# Shaping an antibody against a phage Gp9 family protein

The binder covers a surface made from the target's N-terminal segment, a short helix and neighboring strands and loops, where hydrophobic side chains lie among charged ones. The target is a phage Gp9 family protein from Lactobacillales, and the binder is an antibody Fv.

Target sequence: MSFKPIPKRILIHEVNYTPFTKSTSGWGGDSKAKSQLIKKVRFEPSKTVRKTNTNEEKLIKGTLFIDGKYSEPFIELEVKSVIEYKGEKLIVESCDPIYGRKDTPHHYEVTLI

Starting binder: VH: QVQLVQSGAEVKKPGASVKVSCKAFGYTFDDDDVHWVRQAPGQGLEWVGWIDISSGSANYAQKFQGRVTMTRDTSISTAYMELSRLRSDDTAVYYCARDSDDDGDTAIWGQGTMVTVSS VL: DIQMTQSPSSVSASVGDRVTIACRASESIYFFLNWYQQRPGKAPQLLIYAATYLASGVPSRFSGSGSGTDFTLTINSLQPEDFATYYCQQFYGVPVTFGGGTKLEIK

Backbone model:
């Protein structure tokens, strides 16, 4: 893979991220899970049927790119978490770290269903 | 005026080795990546690998693994590619190219080094 | 490896023409595609970065489009200096791979 950051001029999207552990695991005190705004990301829509990491066939609605240099924040997303993009709610099917030459991820590719 | 200047053409016999140099001018040679790309006569471009100038760590295309070594000497702003156990199908122009961390702004290529492998 | 297929392999055109060059990836590479221009006897030069972004100093008559597997380089109003070979290059997967090239010749 080329090891340049994803160009910041195409990182034009924002999403709201609601972690699965905060949305389902709180006892009374966390029933309204807090979302976190993630800025400077790229959502690539698709309509692809794929076998997922659980080996089920699901409609993949897109891939979210979170870049190590430019995205705010740069965080790994929890599987089953909610991503809201332009009013549409999507579920994190997988969050794959993509490495360049360094031990830290270059970016994340997040599969959304 | 940023440029990469490569060593001169080489003629080699099968089984020999070649070491191509790539000297940087007009920028600080310490944190960009350098790629090596070759082009056989009348053919397209083929990626050989790259080196991280800051660490000296390199990654090679599988086809060249075990036959290629990429190094650098920051004191003279020079990257090197050494290809061993040469075969006639290694005949190509070998380019070095700087991979800048900018938004695709400056991809600077050397002028190329012709390596001819013939018996 | 991700295979890149360019078409046509050559095209003959006149100054002032509009030319399109296609590039297809064997699997989705999203937007991870560059275009290069190579004049005879010269090293390649970056033309388009990340499918659509013009490299610094590139004239606006060049444009890139597409995502996923299908990409297009368009040259509006050809100039004499545009007669060259054009390569697409993916940088999504390792190894980095190039298309076979499209030679643009003067008619």
């Amino acid at each position: 893979m080329s090891f340049k950051p994803i160009p910041k001029r195409i990182l034009i999207h924002e999403v709201n991220y609601t972690p699965f552990t905060k949305s389902t695991s709180g006892w009374g005190g966390d029933s309204k899970a807090k979302s976190q705004l993630i800025k400077k990301v790229r959502f690539e829509p698709s309509k692809t049927v794929r076998k997922t990491n659980t080996n089920e066939e699901k409609l993949i609605k897109g891939t979210l790119f979170i870049d190590g240099k430019y995205s705010e924040p740069f965080i790994e997303l929890e599987v089953k978490s909610v991503i809201e993009y332009k009013g549409e709610k999507l579920i994190v099917e997988s969050c794959d770290p993509i490495y360049g030459r360094k031990d830290t991820p270059h970016h994340y590719e997040v599969t959304l269903i | 005026q940023v440029q990469l200047v490569q060593s001169g053409a080489e003629v080699k016999k099968p089984g020999a080795s070649v070491k191509v140099s790539c000297k940087a001018f007009g920028y600080t040679f310490d944190d960009d990546d350098v790629h090596w790309v070759r082009q056989a006569p009348g053919q397209g471009l083929e990626w050989v690998g790259w080196i991280d100038i800051s660490s000296g760590s390199a990654n090679y295309a599988q086809k060249f693994q075990g036959r290629v070594t990429m190094t650098r000497d920051t004191s003279i702003s020079t990257a090197y590619m050494e290809l061993s156990r040469l075969r006639s199908d290694d005949t190509a122009v070998y380019y070095c190219a700087r991979d800048s961390d900018d938004d695709g702004d400056t991809a600077i290529w050397g002028q190329g080094t012709m390596v001819t492998v013939s018996s | 490896d991700i295979q890149m297929t360019q078409s046509p392999s050559s095209v003959s055109a006149s100054v002032g023409d509009r030319v399109t060059i296609a590039c297809r990836a064997s699997e989705s590479i999203y937007f991870f595609l560059n275009w290069y221009q190579q004049r005879p006897g010269k090293a390649p030069q970056l033309l388009i970065y990340a499918a659509t972004y013009l490299a610094s100093g590139v004239p606006s008559r060049f444009s890139g489009s597409g995502s996923g597997t299908d990409f297009t380089l368009t040259i509006n109003s050809l100039q004499p200096e545009d007669f060259a070979t054009y390569y697409c290059q993916q940088f999504y997967g390792v190894p980095v791979t190039f298309g076979g090239g499209t030679k643009l010749e003067i008619k």

Binder residues carry H: (heavy chain) or L: (light chain), and target residues have no prefix. Numbering is sequential along each chain. All structures and outcomes here are computed predictions, untested by experiment. Each design modifies the best sequence so far, called the parent sequence.

## Design 1

Problem: In CDR-H3, H:G104 grazes K4 and H:T106 has no stable contact. What does H:G104S + H:T106M do?

Solution: Predicted binding is improved, and this becomes the parent sequence. The serine only brushes R9 and the methionine stays unengaged, but the binder shifts, gaining hydrogen bonds to R101 and Y70 elsewhere. The benefit may be indirect.

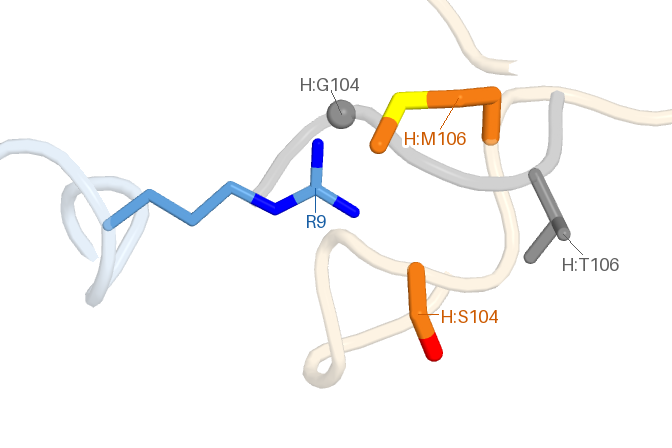
H:G104S + H:T106M near R9, with old side chains gray, new ones orange and target residues blue. Dashes in these pictures mark polar contacts in a single prediction; the text goes by what most predictions agree on, which may be fewer bonds.

## Design 2

Problem: L:L54 in CDR-L2 skims R9. L:Y92 in CDR-L3 hydrogen-bonds to E109 and pairs its backbone with M1 and S2. How does L:L54A + L:Y92F fare?

Solution: It is strongly disfavored by the calculation, and no reliable pose emerges. Phenylalanine lacks the hydroxyl that can bond to E109, a plausible cause.

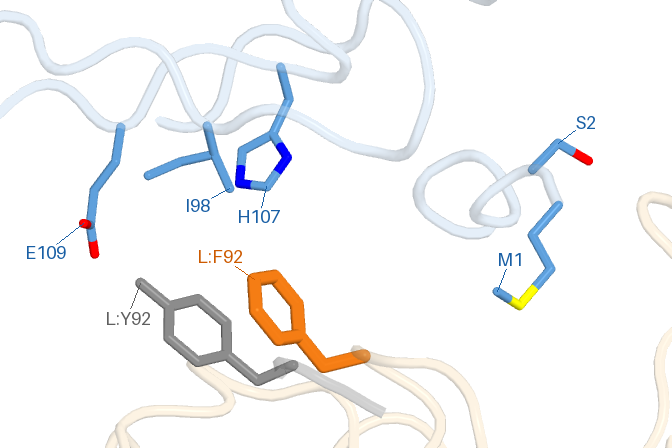
L:Y92F with M1, S2, H107 and E109.

## Design 3

Problem: H:S55 in CDR-H2 brushes R101, and H:D103 in CDR-H3 rests against R9. What follows from H:S55G + H:D103T?

Solution: Predicted binding is essentially unchanged, so the parent sequence stays. Glycine gives up a marginal contact and threonine still meets R9, which may explain the tolerance.

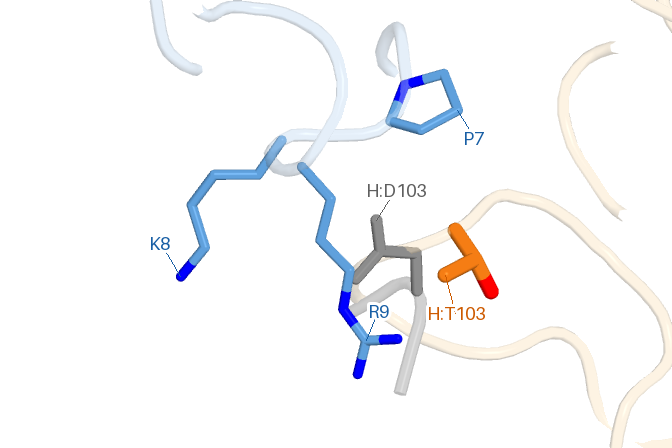
H:D103T beside P7, K8 and R9.

## Design 4

Problem: L:F32 in CDR-L1 touches M1, I6 and F65. L:Y53 in CDR-L2 touches I10 and hydrogen-bonds to R42. What about L:F32Y + L:Y53L?

Solution: The pair is predicted to boost binding greatly and is carried forward. In a shifted pose, the new tyrosine keeps F65, the leucine lies against P7, R9 and I10, and L:A50 reaches P7. Leucine may fit the nonpolar surface around the helix better, though neither replacement is tested alone.

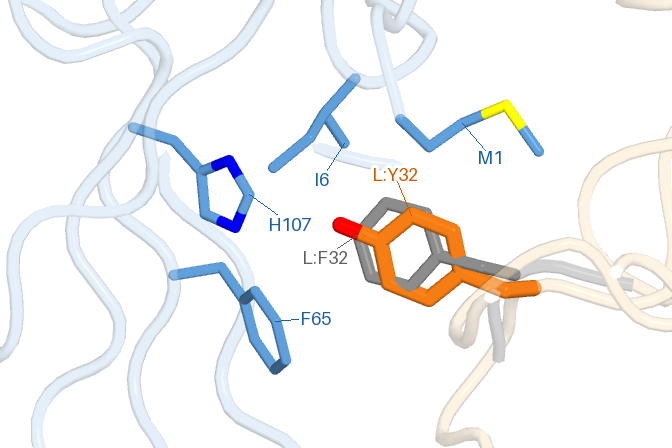
L:F32Y among M1, I6, F65 and H107.

## Design 5

Problem: Neither H:S54 nor H:S57 in CDR-H2 now holds the target. Does H:S54E + H:S57K matter?

Solution: The calculation is largely indifferent, and the pair is not kept. Glutamate merely grazes R101 and lysine finds no partner, so both charges probably remain in solvent.

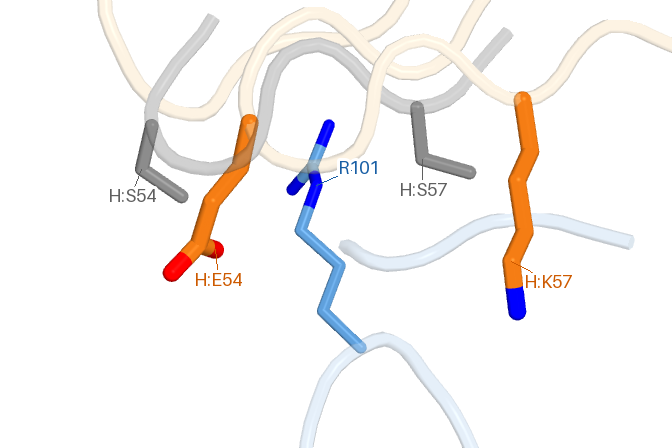
H:S54E + H:S57K near R101.

## Design 6

Problem: H:S54 is free, while H:D99 in CDR-H3 lies against K4. What does H:S54E + H:D99V bring?

Solution: Predicted binding is reduced. Glutamate forms a salt bridge with R101, but the binder moves, and both the valine and H:S100 lose hold of K4. Since design 5 tolerates H:S54E, removing the acid beside K4 is the likelier cause.

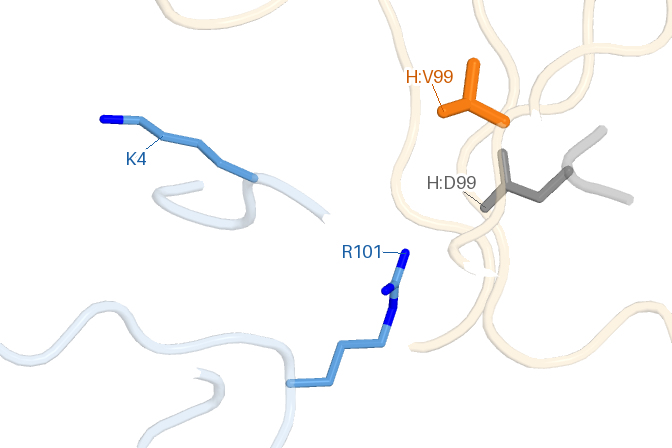
H:D99V with K4 and R101.

## Design 7

Problem: H:D105 in CDR-H3 skims K4, and the framework residue L:Y49 sits on P7. How is H:D105S + L:Y49V received?

Solution: It is computed to be unfavorable. Valine still reaches P7, but serine is unengaged, and the altered pose separates H:S100 from K4 and H:D103 from P7. The ring, the charge or both may help position CDR-H3.

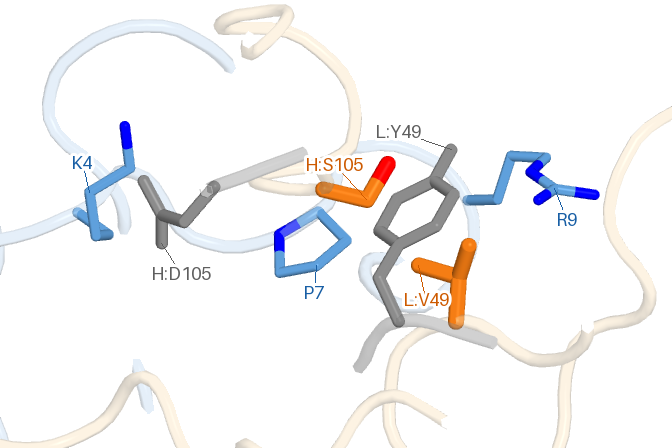
H:D105S + L:Y49V around K4, P7 and R9.

## Design 8

Problem: H:D103 and L:Y49 both contact P7, and the aspartate also hydrogen-bonds to Y70. What happens with H:D103L + L:Y49I?

Solution: Predicted binding is sharply reduced. Leucine makes no lasting contact, isoleucine only brushes R9, and L:A50 and L:L53 also leave P7. Enclosing this proline seems to take particular shapes, beyond simple hydrophobicity.

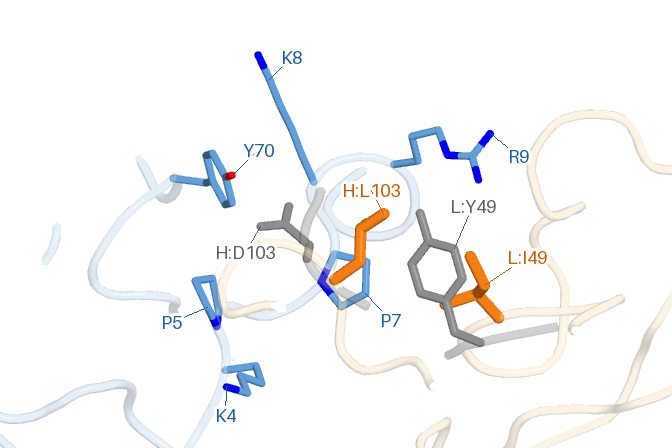
H:D103L + L:Y49I with P7, R9 and Y70.

## Design 9

Problem: The backbone of H:S100 in CDR-H3 hydrogen-bonds to K4, and L:Y92 bonds to E109. Where does H:S100A + L:Y92F lead?

Solution: The calculation strongly disfavors it and cannot place the binder with confidence. Alanine could still make a backbone bond, so suspicion falls on the missing tyrosine hydroxyl, as in design 2.

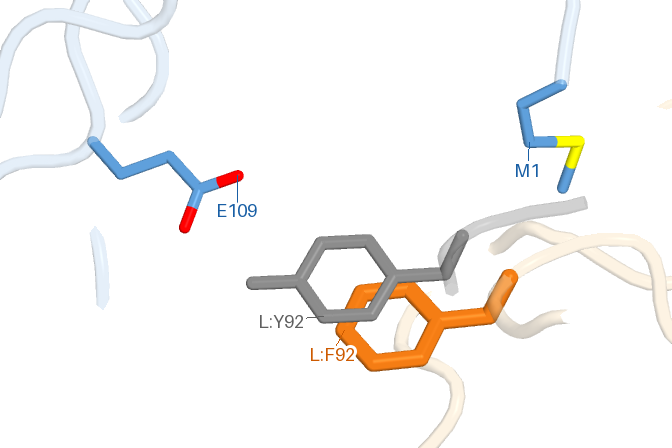
L:Y92F beside M1 and E109.

## Design 10

Problem: H:D103 engages P7 and Y70, while L:Y32 leans on F65. What is the effect of H:D103F + L:Y32N?

Solution: It is predicted to diminish binding. Phenylalanine keeps P7 without bonding to Y70, and asparagine loses F65. These losses apparently outweigh a new salt bridge between H:D99 and K4.

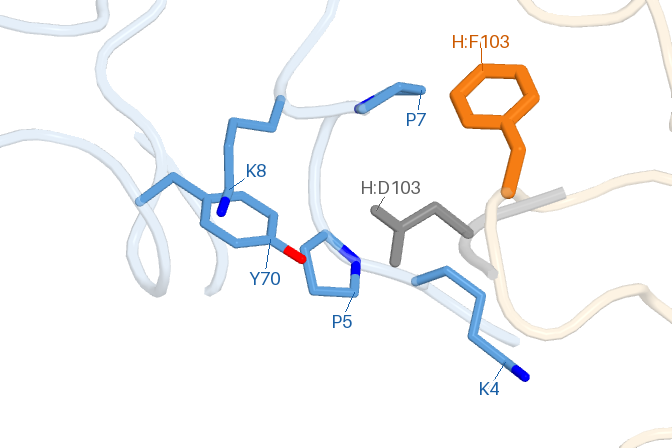
H:D103F near P5, P7 and Y70.

## Design 11

Problem: Starting from those same contacts with P7, Y70 and F65, how does H:D103S + L:Y32F compare?

Solution: This pair is disfavored by the calculation. Phenylalanine contacts M1 and F65, while serine only grazes K4. Because aromatic packing survives, losing the aspartate's contacts is a plausible cause, although the missing hydroxyl may contribute.

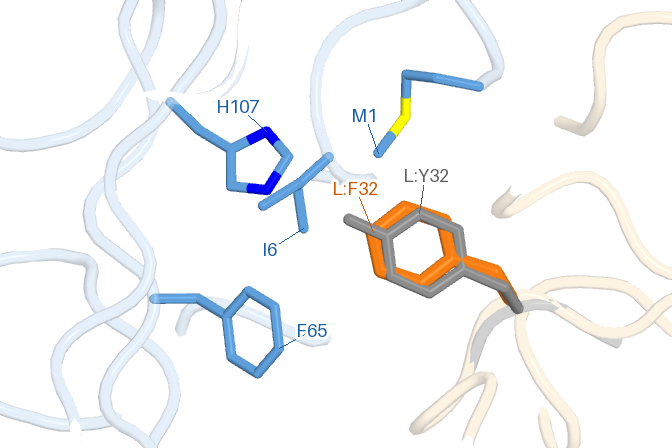
L:Y32F with M1, I6, F65 and H107.

## Design 12

Problem: H:D32 in CDR-H1 lightly touches R101, and H:D99 meets K4. What comes of H:D32Y + H:D99V?

Solution: Predicted binding is reduced. Neither new side chain holds the target, the pose moves, and H:S100 loses its bond to K4. The resemblance to design 6 suggests that H:D99 helps seat the loop.

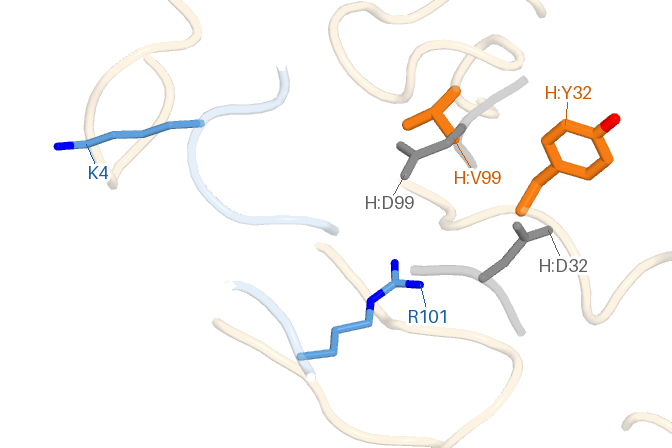
H:D32Y + H:D99V near K4 and R101.

## Design 13

Problem: H:D101 in CDR-H3 brushes K4, and L:F31 in CDR-L1 sits among I6, I10, R42, E44 and F65. What does H:D101N + L:F31L change?

Solution: It is computed to be highly unfavorable, leaving no trustworthy pose. Leucine may be unable to fill the space between helix and strands as the flat ring does.

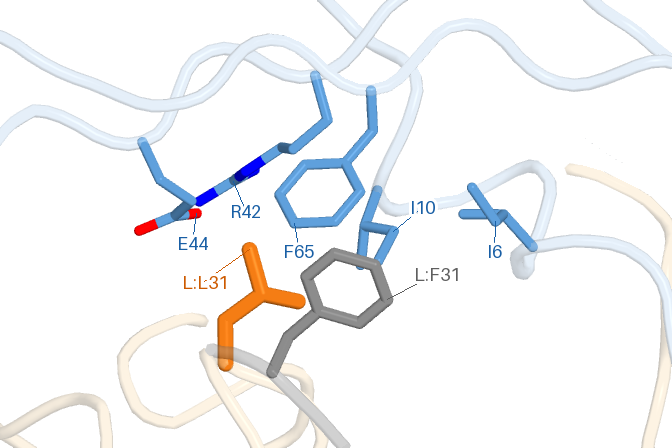
L:F31L among I6, I10, R42, E44 and F65.

## Design 14

Problem: L:I29 in CDR-L1 has no persistent contact, and L:V94 in CDR-L3 skims M1. How does L:I29V + L:V94K turn out?

Solution: Predicted binding is about the same, and the parent sequence stands. Valine stays off the target, while lysine lies along M1, presumably through its hydrocarbon stem.

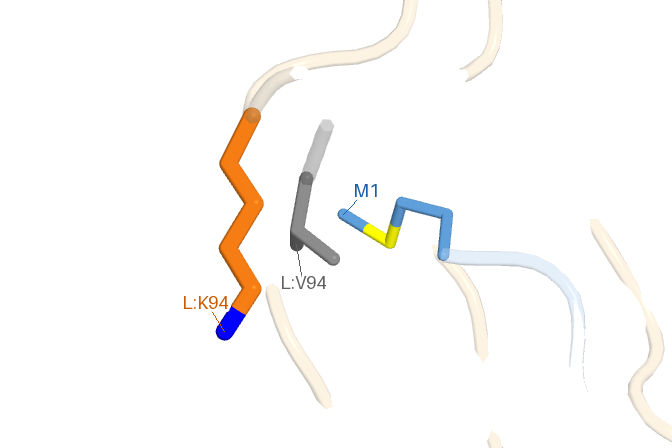
L:V94K beside M1.

## Design 15

Problem: L:Y30 in CDR-L1 spans E44, T63 and F65, while L:V96 in CDR-L3 is unengaged. What results from L:Y30I + L:V96Y?

Solution: It is predicted to diminish binding severely. Isoleucine retains only F65, and the new tyrosine grazes S2 and K4. The binder shifts, trading salt bridges at R101 for others at K4 and K69. Lost strand coverage or added bulk could be responsible.

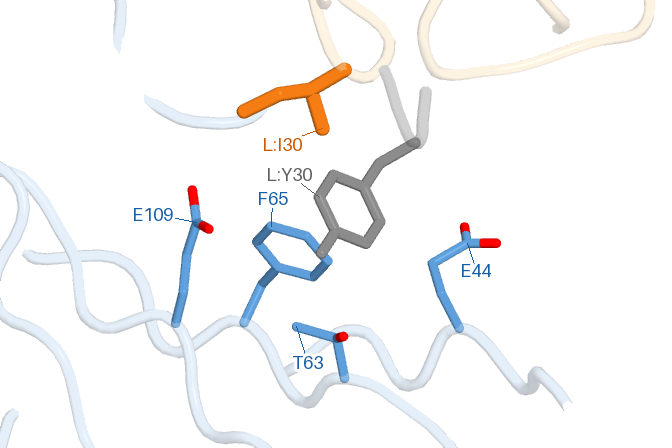
L:Y30I with E44, T63, F65 and E109.

## Design 16

Problem: L:F31 touches both helix and strands, and L:Y92 bonds to E109. What is expected of L:F31V + L:Y92H?

Solution: Predicted binding is greatly reduced, with no dependable pose to inspect. Valine probably underfills the site, and histidine may be too short to reach E109.

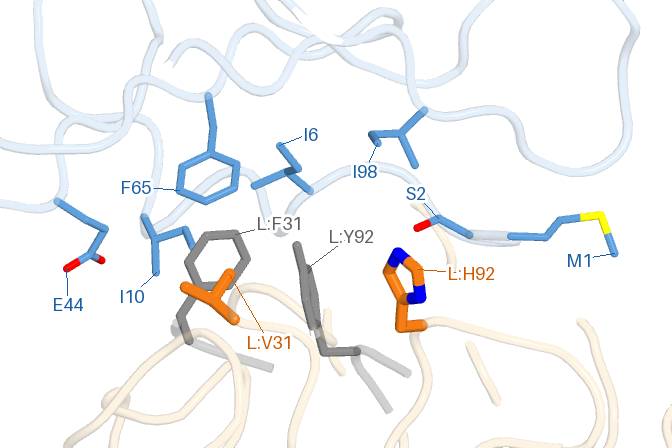
L:F31V + L:Y92H near M1, S2, I6, I10, E44 and F65.

## Design 17

Problem: H:S100 bonds to K4 through its backbone, and L:F31 occupies the patch around I6 and F65. How does H:S100G + L:F31L do?

Solution: The calculation heavily disfavors it, and the pose is uncertain. Glycine may loosen CDR-H3, but the replacement shared with design 13 points toward the lost ring.

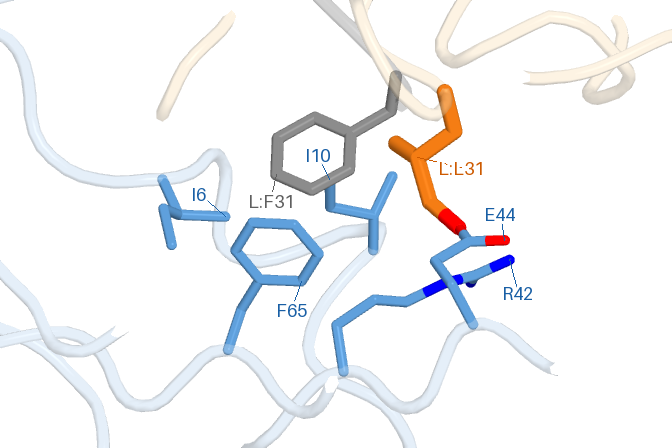
L:F31L with I6, I10, R42, E44 and F65.

## Design 18

Problem: H:D105 grazes K4, and L:F91 in CDR-L3 has no stable contact. What does H:D105A + L:F91D yield?

Solution: It is computed to be unfavorable. Alanine is unengaged, the new aspartate meets K4 and H:D99 gains a salt bridge there, but H:D103 leaves P7 and L:Y32 leaves F65. The phenylalanine may support neighboring loops from within.

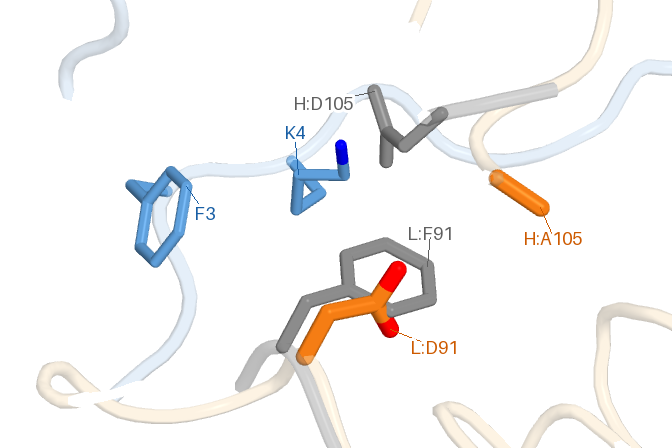
H:D105A + L:F91D beside F3 and K4.

## What the predictions favor

Design 4 is the best overall, carrying H:G104S + H:T106M + L:F32Y + L:Y53L. Its predicted binding is much improved over the start, with moderate confidence in the modelled interface.

Final binder: VH: QVQLVQSGAEVKKPGASVKVSCKAFGYTFDDDDVHWVRQAPGQGLEWVGWIDISSGSANYAQKFQGRVTMTRDTSISTAYMELSRLRSDDTAVYYCARDSDDDSDMAIWGQGTMVTVSS VL: DIQMTQSPSSVSASVGDRVTIACRASESIYFYLNWYQQRPGKAPQLLIYAATLLASGVPSRFSGSGSGTDFTLTINSLQPEDFATYYCQQFYGVPVTFGGGTKLEIK

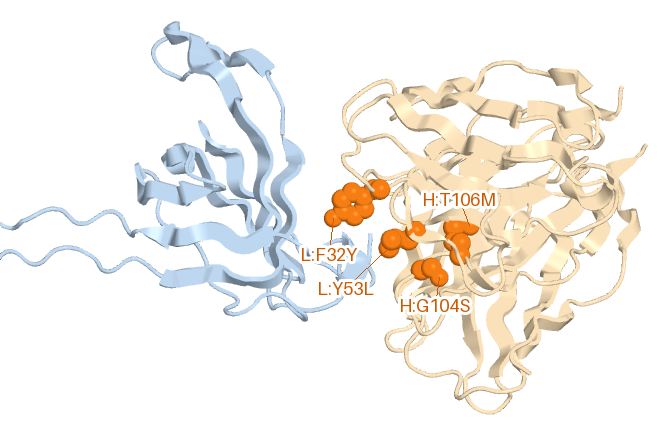
The final complex, with the target pale blue, the binder pale orange and replaced side chains as orange spheres.

Replacements come in pairs, so preferences at single positions are inferences. The predictions favor aromatic residues over the target's strands: L:Y30, L:F31 and L:Y32 around F65, and L:Y92 offering its hydroxyl to E109. Around P7, they favor the ring of L:Y49 alongside the small L:A50 and aliphatic L:L53.

The heavy chain supplies mostly polar partners. The acidic H:D99 and the backbone of H:S100 meet K4, H:D103 bonds to Y70, and H:D33 and H:D52, never varied, form salt bridges with R101.

The calculation argues against shrinking the CDR-L1 rings or L:Y49, removing the hydroxyl of L:Y92, and making H:D99 or H:D103 hydrophobic. Added charges at the rim bring no clear predicted gain, and new salt bridges do not appear to compensate for lost packing.